User: A proline in a helix stands out at this site on the tRNA nucleotidyltransferase from Photobacterium.

The target sequence is: MTADKVIQIYSLFQQSAITVWIDGGWGIDALLGQQTRNHSDLDIVIQVHDVEKAIHILQEKGYMKQAEANVGDHNFVMIGDTDQIDFHVICFDDDGKGIYGPPDKNVFYPDYAFGHSGEIKGLTVNCISPQYQLESHSGYALRPCDFLDTQRLCEEFQLPVPCWLEPLS

The starting 66-residue minibinder is: NKKEEERKKVLKKYRKYFEKYLKSKGKDYTFEEALELVINGDYDKSDEKVLVEAFFEYFKLKRRLQ

Predicted structure:
Amino acid sequence: MTADKVIQIYSLFQQSAITVWIDGGWGIDALLGQQTRNHSDLDIVIQVHDVEKAIHILQEKGYMKQAEANVGDHNFVMIGDTDQIDFHVICFDDDGKGIYGPPDKNVFYPDYAFGHSGEIKGLTVNCISPQYQLESHSGYALRPCDFLDTQRLCEEFQLPVPCWLEPLS
Amino acid sequence: NKKEEERKKVLKKYRKYFEKYLKSKGKDYTFEEALELVINGDYDKSDEKVLVEAFFEYFKLKRRLQ
């Protein structure tokens, strides 16, 4: 997933009045204002009412939706020739939380995850916030790239380094 | 600015310790080679833990120098 592709996709959604937030590795690089590493995929957060139109736009660009047996309608992937786009589907509640999946599972993007922007090759893009990007890494065994991403976020945005990023000796 | 130059000198010295750590684990990477492998996603999957540990020590020192 190249920077030029991210810009093309984001601009297509913008032209169609589809609001998205760049998440994942591209979201972090956008917040940092520079591409710091290669990315295989693009992670986007999108509202449920925009999903059908977004899928149609990407299908016209040669992407195909793949069904994930273990993931509901709120998280799916669209596969292109050389890259993929990962969709995180939300519905905002009255408190500004982005409800992610079944409401009874109580999984959501907090209100402070929204309202941030970054830059990719001169294009201003909506991003998931530095704070929530950091917090959302707490559920995984980190790869070296995830570790570098979270260290760069903590340094750039002066965030406290979480205890789960400091391995015990 | 004088403080910043001292930080850069200390971090350069620590890159040699990073390389010594990797060599003690059977990996003969320079700091720059290891970083490039991670940036490009070209590292061997078996090296993930060693690379995370080595980079953790580097960034821990960097934070203490701020």

How do they meet?

Advisor: Every structure and binding outcome here is computed, not measured. That proline, target P144, touches binder V38 in helix 2, Y43 in a loop, and E48, L51 and V52 in helix 3. Binder F55, F56 and F59 gather around target F147, while binder K62 and R63 reach target E155 and Q151, respectively.

User: Is binding lost with the binder edits I39->Y and F56->R?

Advisor: No, predicted binding rises sharply, and this becomes the working design. Y39 keeps isoleucine's contact with target R37 and backbone hydrogen bond to N38, adding packing against T36 and N38. R56 still lies against target F147, E166 and P167, but trades packing on L165 for a hydrogen bond to its backbone. This step alone cannot divide the credit.

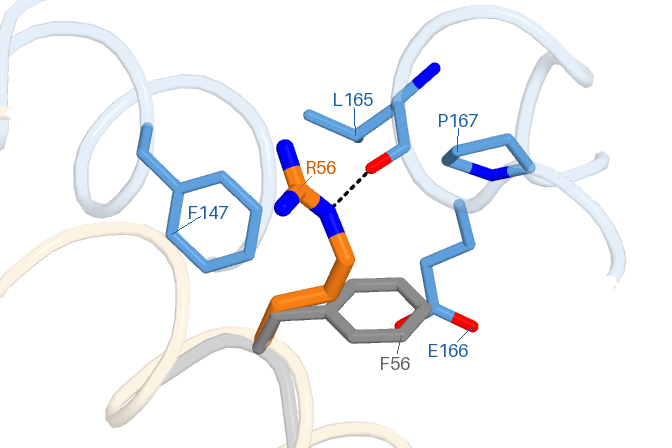
F56->R beside target F147, L165, E166 and P167, with the old side chain gray, the new one orange and target residues blue. Here and below, any dashes link polar atoms that lie close in one sampled model; the description keeps to bonds found in a majority of the models.

User: What do K62->R and R63->F do to affinity?

Advisor: They greatly reduce predicted affinity, so neither is kept. R62 preserves the salt bridge to target E155, but F63 loses arginine's hydrogen bond to target Q151, packing on V161 and salt bridge to E166. That suggests position 63, without isolating it.

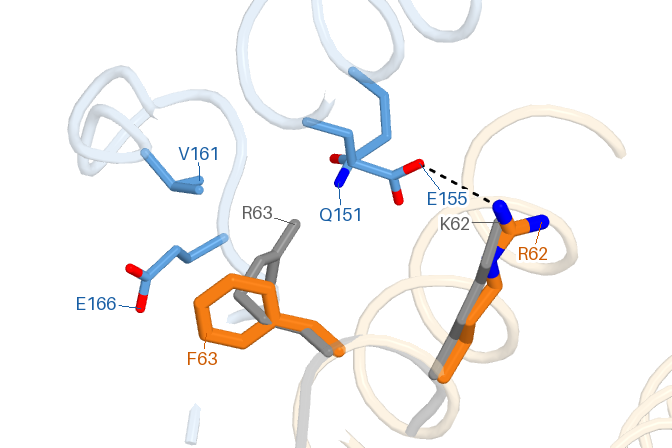
K62->R and R63->F with target Q151, E155, V161 and E166.

User: Suppose V38->F and Y43->W go in. What happens to binding?

Advisor: Predicted binding falls steeply. V38 nestles against target P144, C145 and L148, and Y43 against P144, whereas the variant has no reliable placement. Larger rings may crowd the proline.

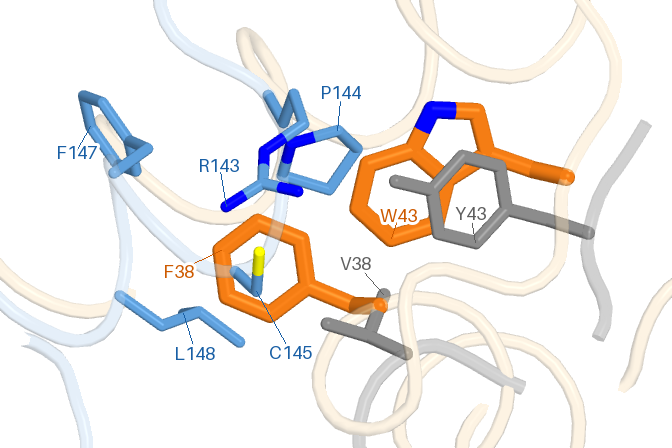
V38->F and Y43->W around target P144, C145 and L148.

User: Is binding lost with F55->L?

Advisor: Yes, modelled binding declines sharply. F55 rests on target F147 and L148, and with leucine the binder's position becomes uncertain. Hydrophobicity alone seems insufficient without the broad ring.

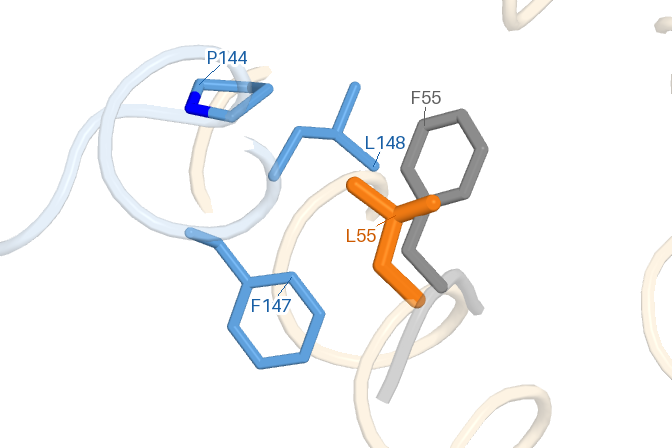
F55->L near target P144, F147 and L148.

User: What does F59->L do to affinity?

Advisor: It greatly lowers predicted affinity. In the working design F59 lies against target L148, Q151 and E155, while the leucine variant yields no trustworthy arrangement. A shorter side chain may fail to span that helical surface.

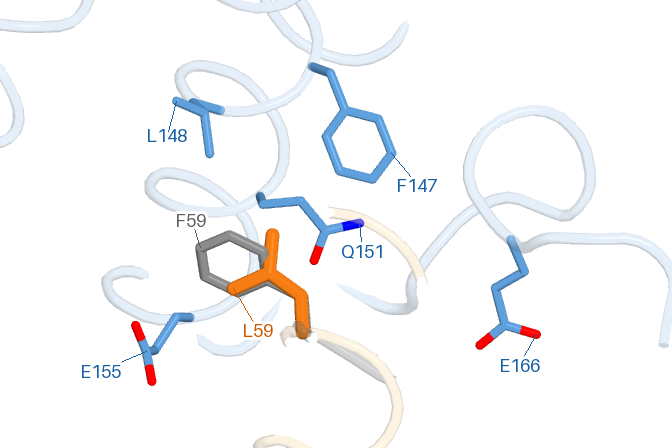
F59->L beside target L148, Q151 and E155.

User: If the next step is R56->S, what happens?

Advisor: Computed binding decreases. Serine still touches target F147 and P167 but loses the E166 contact and the hydrogen bond to the L165 backbone, probably because it lacks arginine's reach.

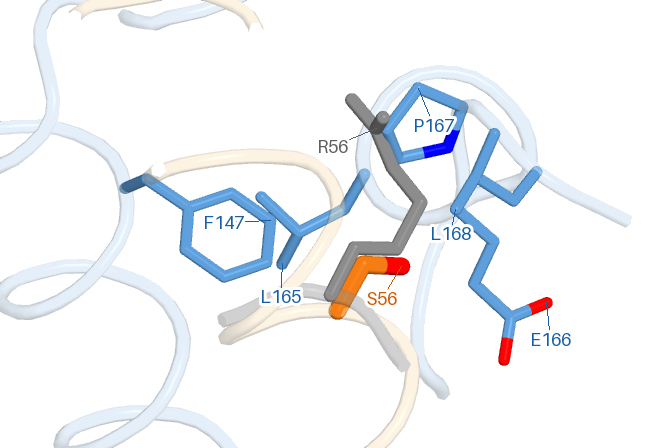
R56->S with target F147, L165, E166 and P167.

User: Is binding lost on reverting with Y39->I?

Advisor: No, predicted binding is about the same, and the working design keeps Y39. Isoleucine retains the target R37 contact and the N38 backbone bond, which needs no particular side chain. Tyrosine's extra packing goes, and among other shifts binder R56 bonds to the backbone of target W164 instead of L165. This variant differs from the start only by F56->R, so that edit appears to carry the earlier gain.

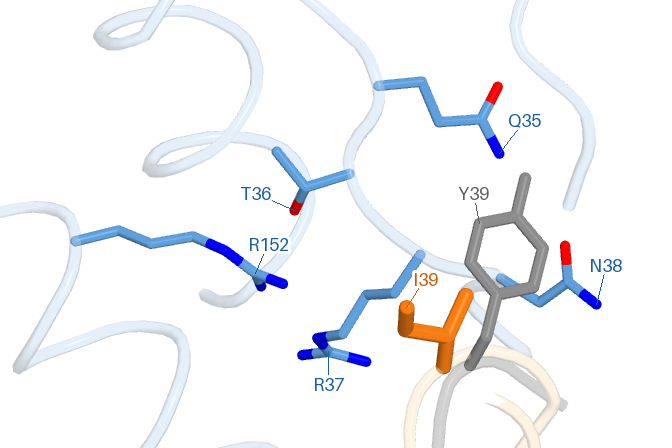
Y39->I against target T36, R37 and N38.

User: What do V38->E and R56->N do to affinity?

Advisor: They cut predicted affinity severely, leaving no dependable pose. Glutamate brings charge to valine's nonpolar patch at target P144, C145 and L148, and asparagine may fall short of the target L165 backbone. Either could be responsible.

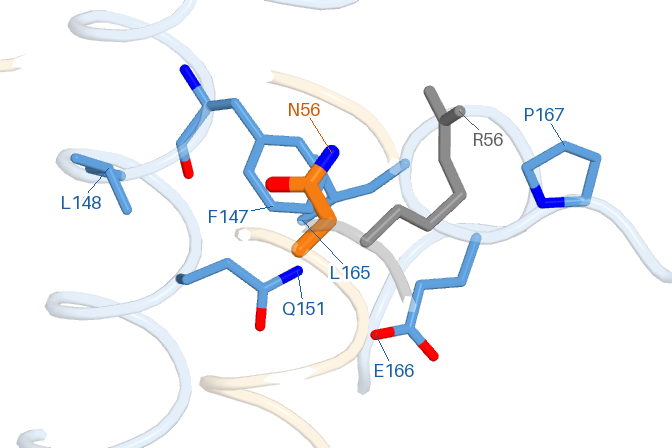
R56->N near target F147, L165, E166 and P167.

User: Say L51->D is introduced. What happens?

Advisor: Expected binding drops sharply. L51 covers target P144, and with aspartate the binder cannot be placed reliably. Burying a carboxylate against proline's nonpolar ring is probably costly.

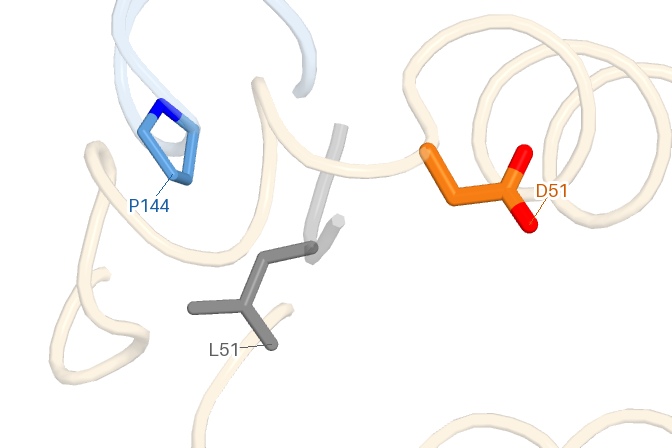
L51->D beside target P144.

User: Is binding lost with F55->E and R63->Y?

Advisor: Yes, predicted binding declines greatly, and the new contacts are uncertain. A charge replaces the ring on target F147 and L148, and tyrosine cannot form arginine's salt bridge to target E166. Both may contribute.

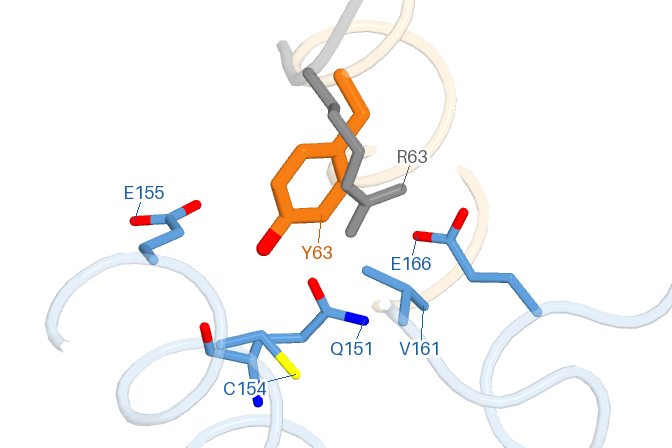
R63->Y with target Q151, V161 and E166.

User: What do E48->L and F59->Y do to affinity?

Advisor: Together they strongly reduce computed affinity, so the pair is dropped. Beforehand, E48 touches target P144 and F59 touches target L148, Q151 and E155. Afterwards no pose is convincing, so contacts cannot say which edit matters.

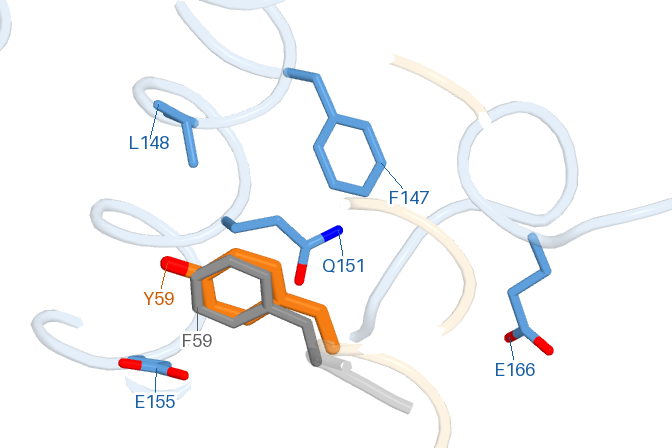
F59->Y near target F147, L148 and Q151.

User: With F55->P and K62->D, what happens to binding?

Advisor: It is predicted to fall steeply, with no settled pose. Proline removes the ring from target F147 and L148 and may distort binder helix 3. Aspartate could repel target E155, lysine's salt-bridge partner.

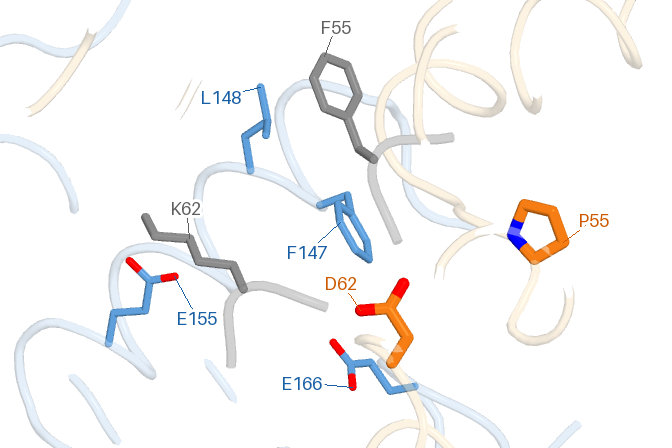
F55->P and K62->D with target F147, L148 and E155.

User: Is binding lost with Y39->R and F59->M?

Advisor: Yes, modelled binding weakens greatly, and the placement is unreliable. Arginine puts positive charge where tyrosine meets target R37, while flexible methionine replaces the ring on target L148 and Q151. Their effects cannot be separated.

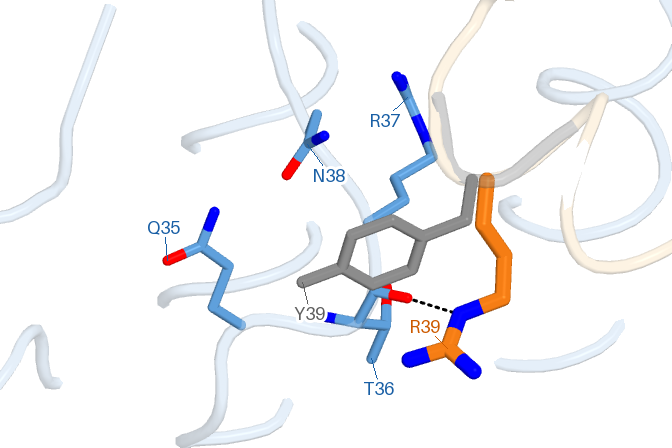
Y39->R beside target T36, R37 and N38.

User: What does R63->H do to affinity?

Advisor: It reduces predicted affinity. Histidine only grazes target V161 and loses the bonds to Q151 and E166, plausibly because it is shorter and mostly uncharged.

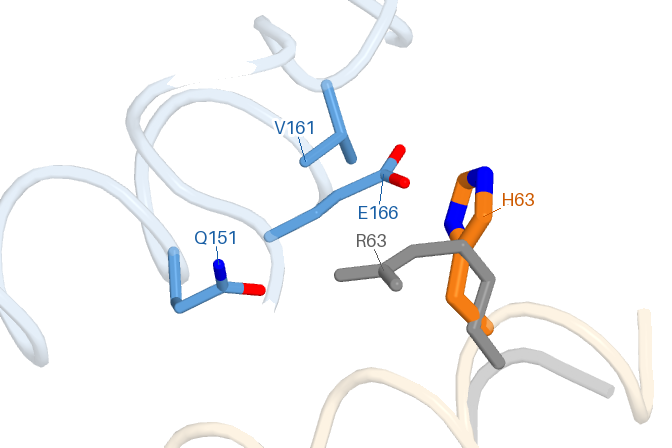
R63->H with target Q151, V161 and E166.

User: And if R63->S goes in instead?

Advisor: Predicted binding decreases. Serine holds none of arginine's contacts, and a new one between binder K60 and target P167 apparently does not compensate.

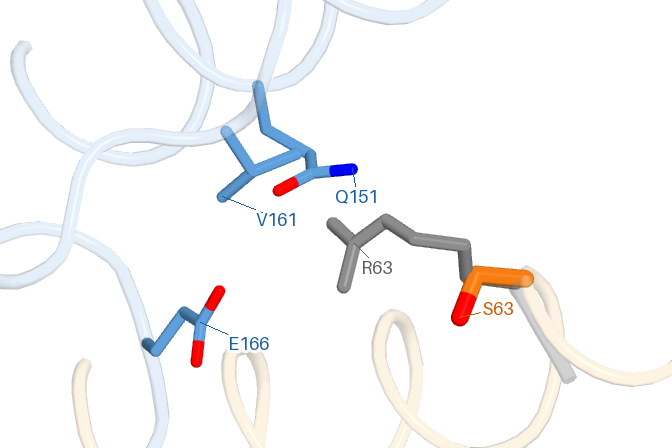
R63->S with target Q151, V161 and E166.

User: Is binding lost with F55->S?

Advisor: Yes, computed binding declines sharply, and no clear pose emerges. A small polar side chain presumably leaves target F147 and L148 without the cover phenylalanine provides.

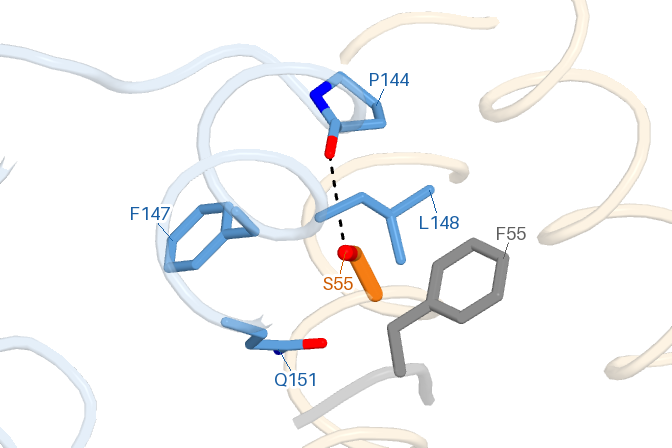
F55->S near target F147 and L148.

User: What do E48->R and K62->P do to affinity?

Advisor: They greatly lower expected affinity and leave the pose in doubt. Arginine reverses the charge beside target P144, while proline removes the salt bridge to target E155 and may disrupt the binder's helix. Neither effect is isolated.

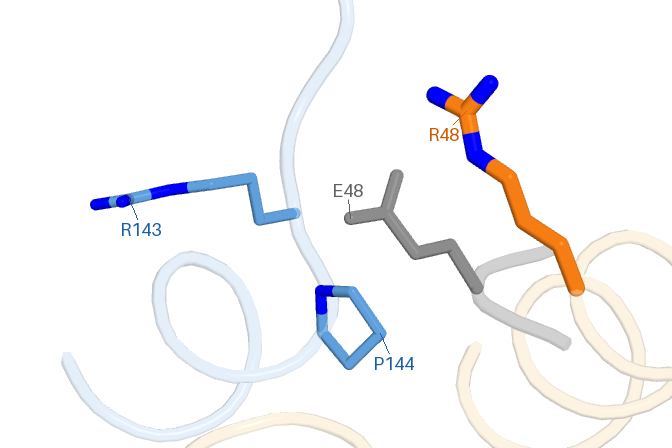
E48->R beside target R143 and P144.

User: Suppose F59->Y goes in alone. What happens?

Advisor: Predicted binding increases greatly, and the edit joins the working design. The ring keeps target L148 and Q151 and exchanges E155 for F147, while binder K60 and R63 gain packing on target E166. The hydroxyl shows no hydrogen bond to the target, so better seating is a possible explanation. The earlier loss with E48->L and F59->Y now points to E48->L, alone or in combination.

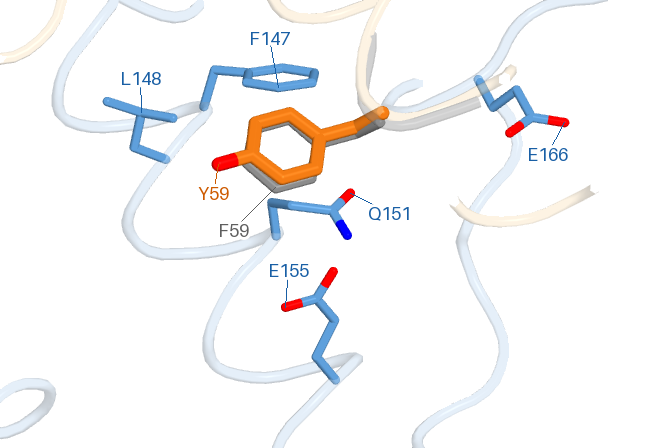
F59->Y among target F147, L148, Q151, E155 and E166.

User: Is binding lost with R63->S in this working design?

Advisor: Yes, predicted binding declines steeply, so R63 stays. Serine gives up target Q151, V161 and E166, and binder K60 shifts from E166 to P167. Binder R56 picks up a contact with target E166, apparently too little to make up for it.

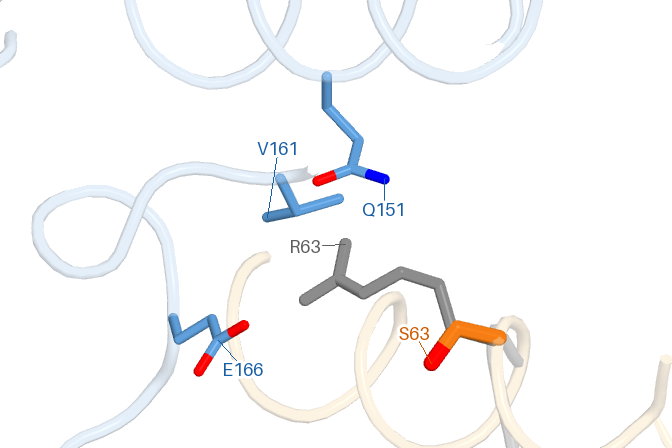
R63->S beside target Q151, V161 and E166.

User: Which design comes out best overall?

Advisor: The one carrying I39->Y, F56->R and F59->Y. It is predicted to bind far better than the start, with a confidently modelled interface.

Its sequence is: NKKEEERKKVLKKYRKYFEKYLKSKGKDYTFEEALELVYNGDYDKSDEKVLVEAFREYYKLKRRLQ

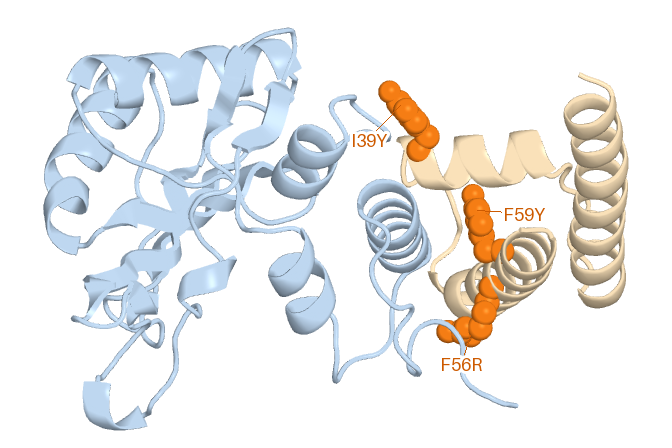
The whole final complex, with the target pale blue, the binder pale orange and side chains that differ from the start as orange spheres.

User: What does this target want from a binder?

Advisor: The predictions favor aromatic rings over target F147 and L148: phenylalanine at binder position 55 and tyrosine at 59, with leucine a poor substitute at either. They favor long, hydrogen-bonding arginines alongside, with binder R56 reaching the target backbone around L165 and binder R63 engaging target Q151 and E166.

Around target P144, they favor nonpolar L51 on the binder. Keeping binder V38, Y43 and E48 there, and K62 opposite target E155, also looks prudent, though that evidence comes from paired edits. Binder position 39 bonds through its backbone and accepts isoleucine or tyrosine.

They argue against shortening the arginines, removing the rings or putting acidic groups on the nonpolar face. Less certainly, they also disfavor extra bulk around target P144 and proline in binder helix 3.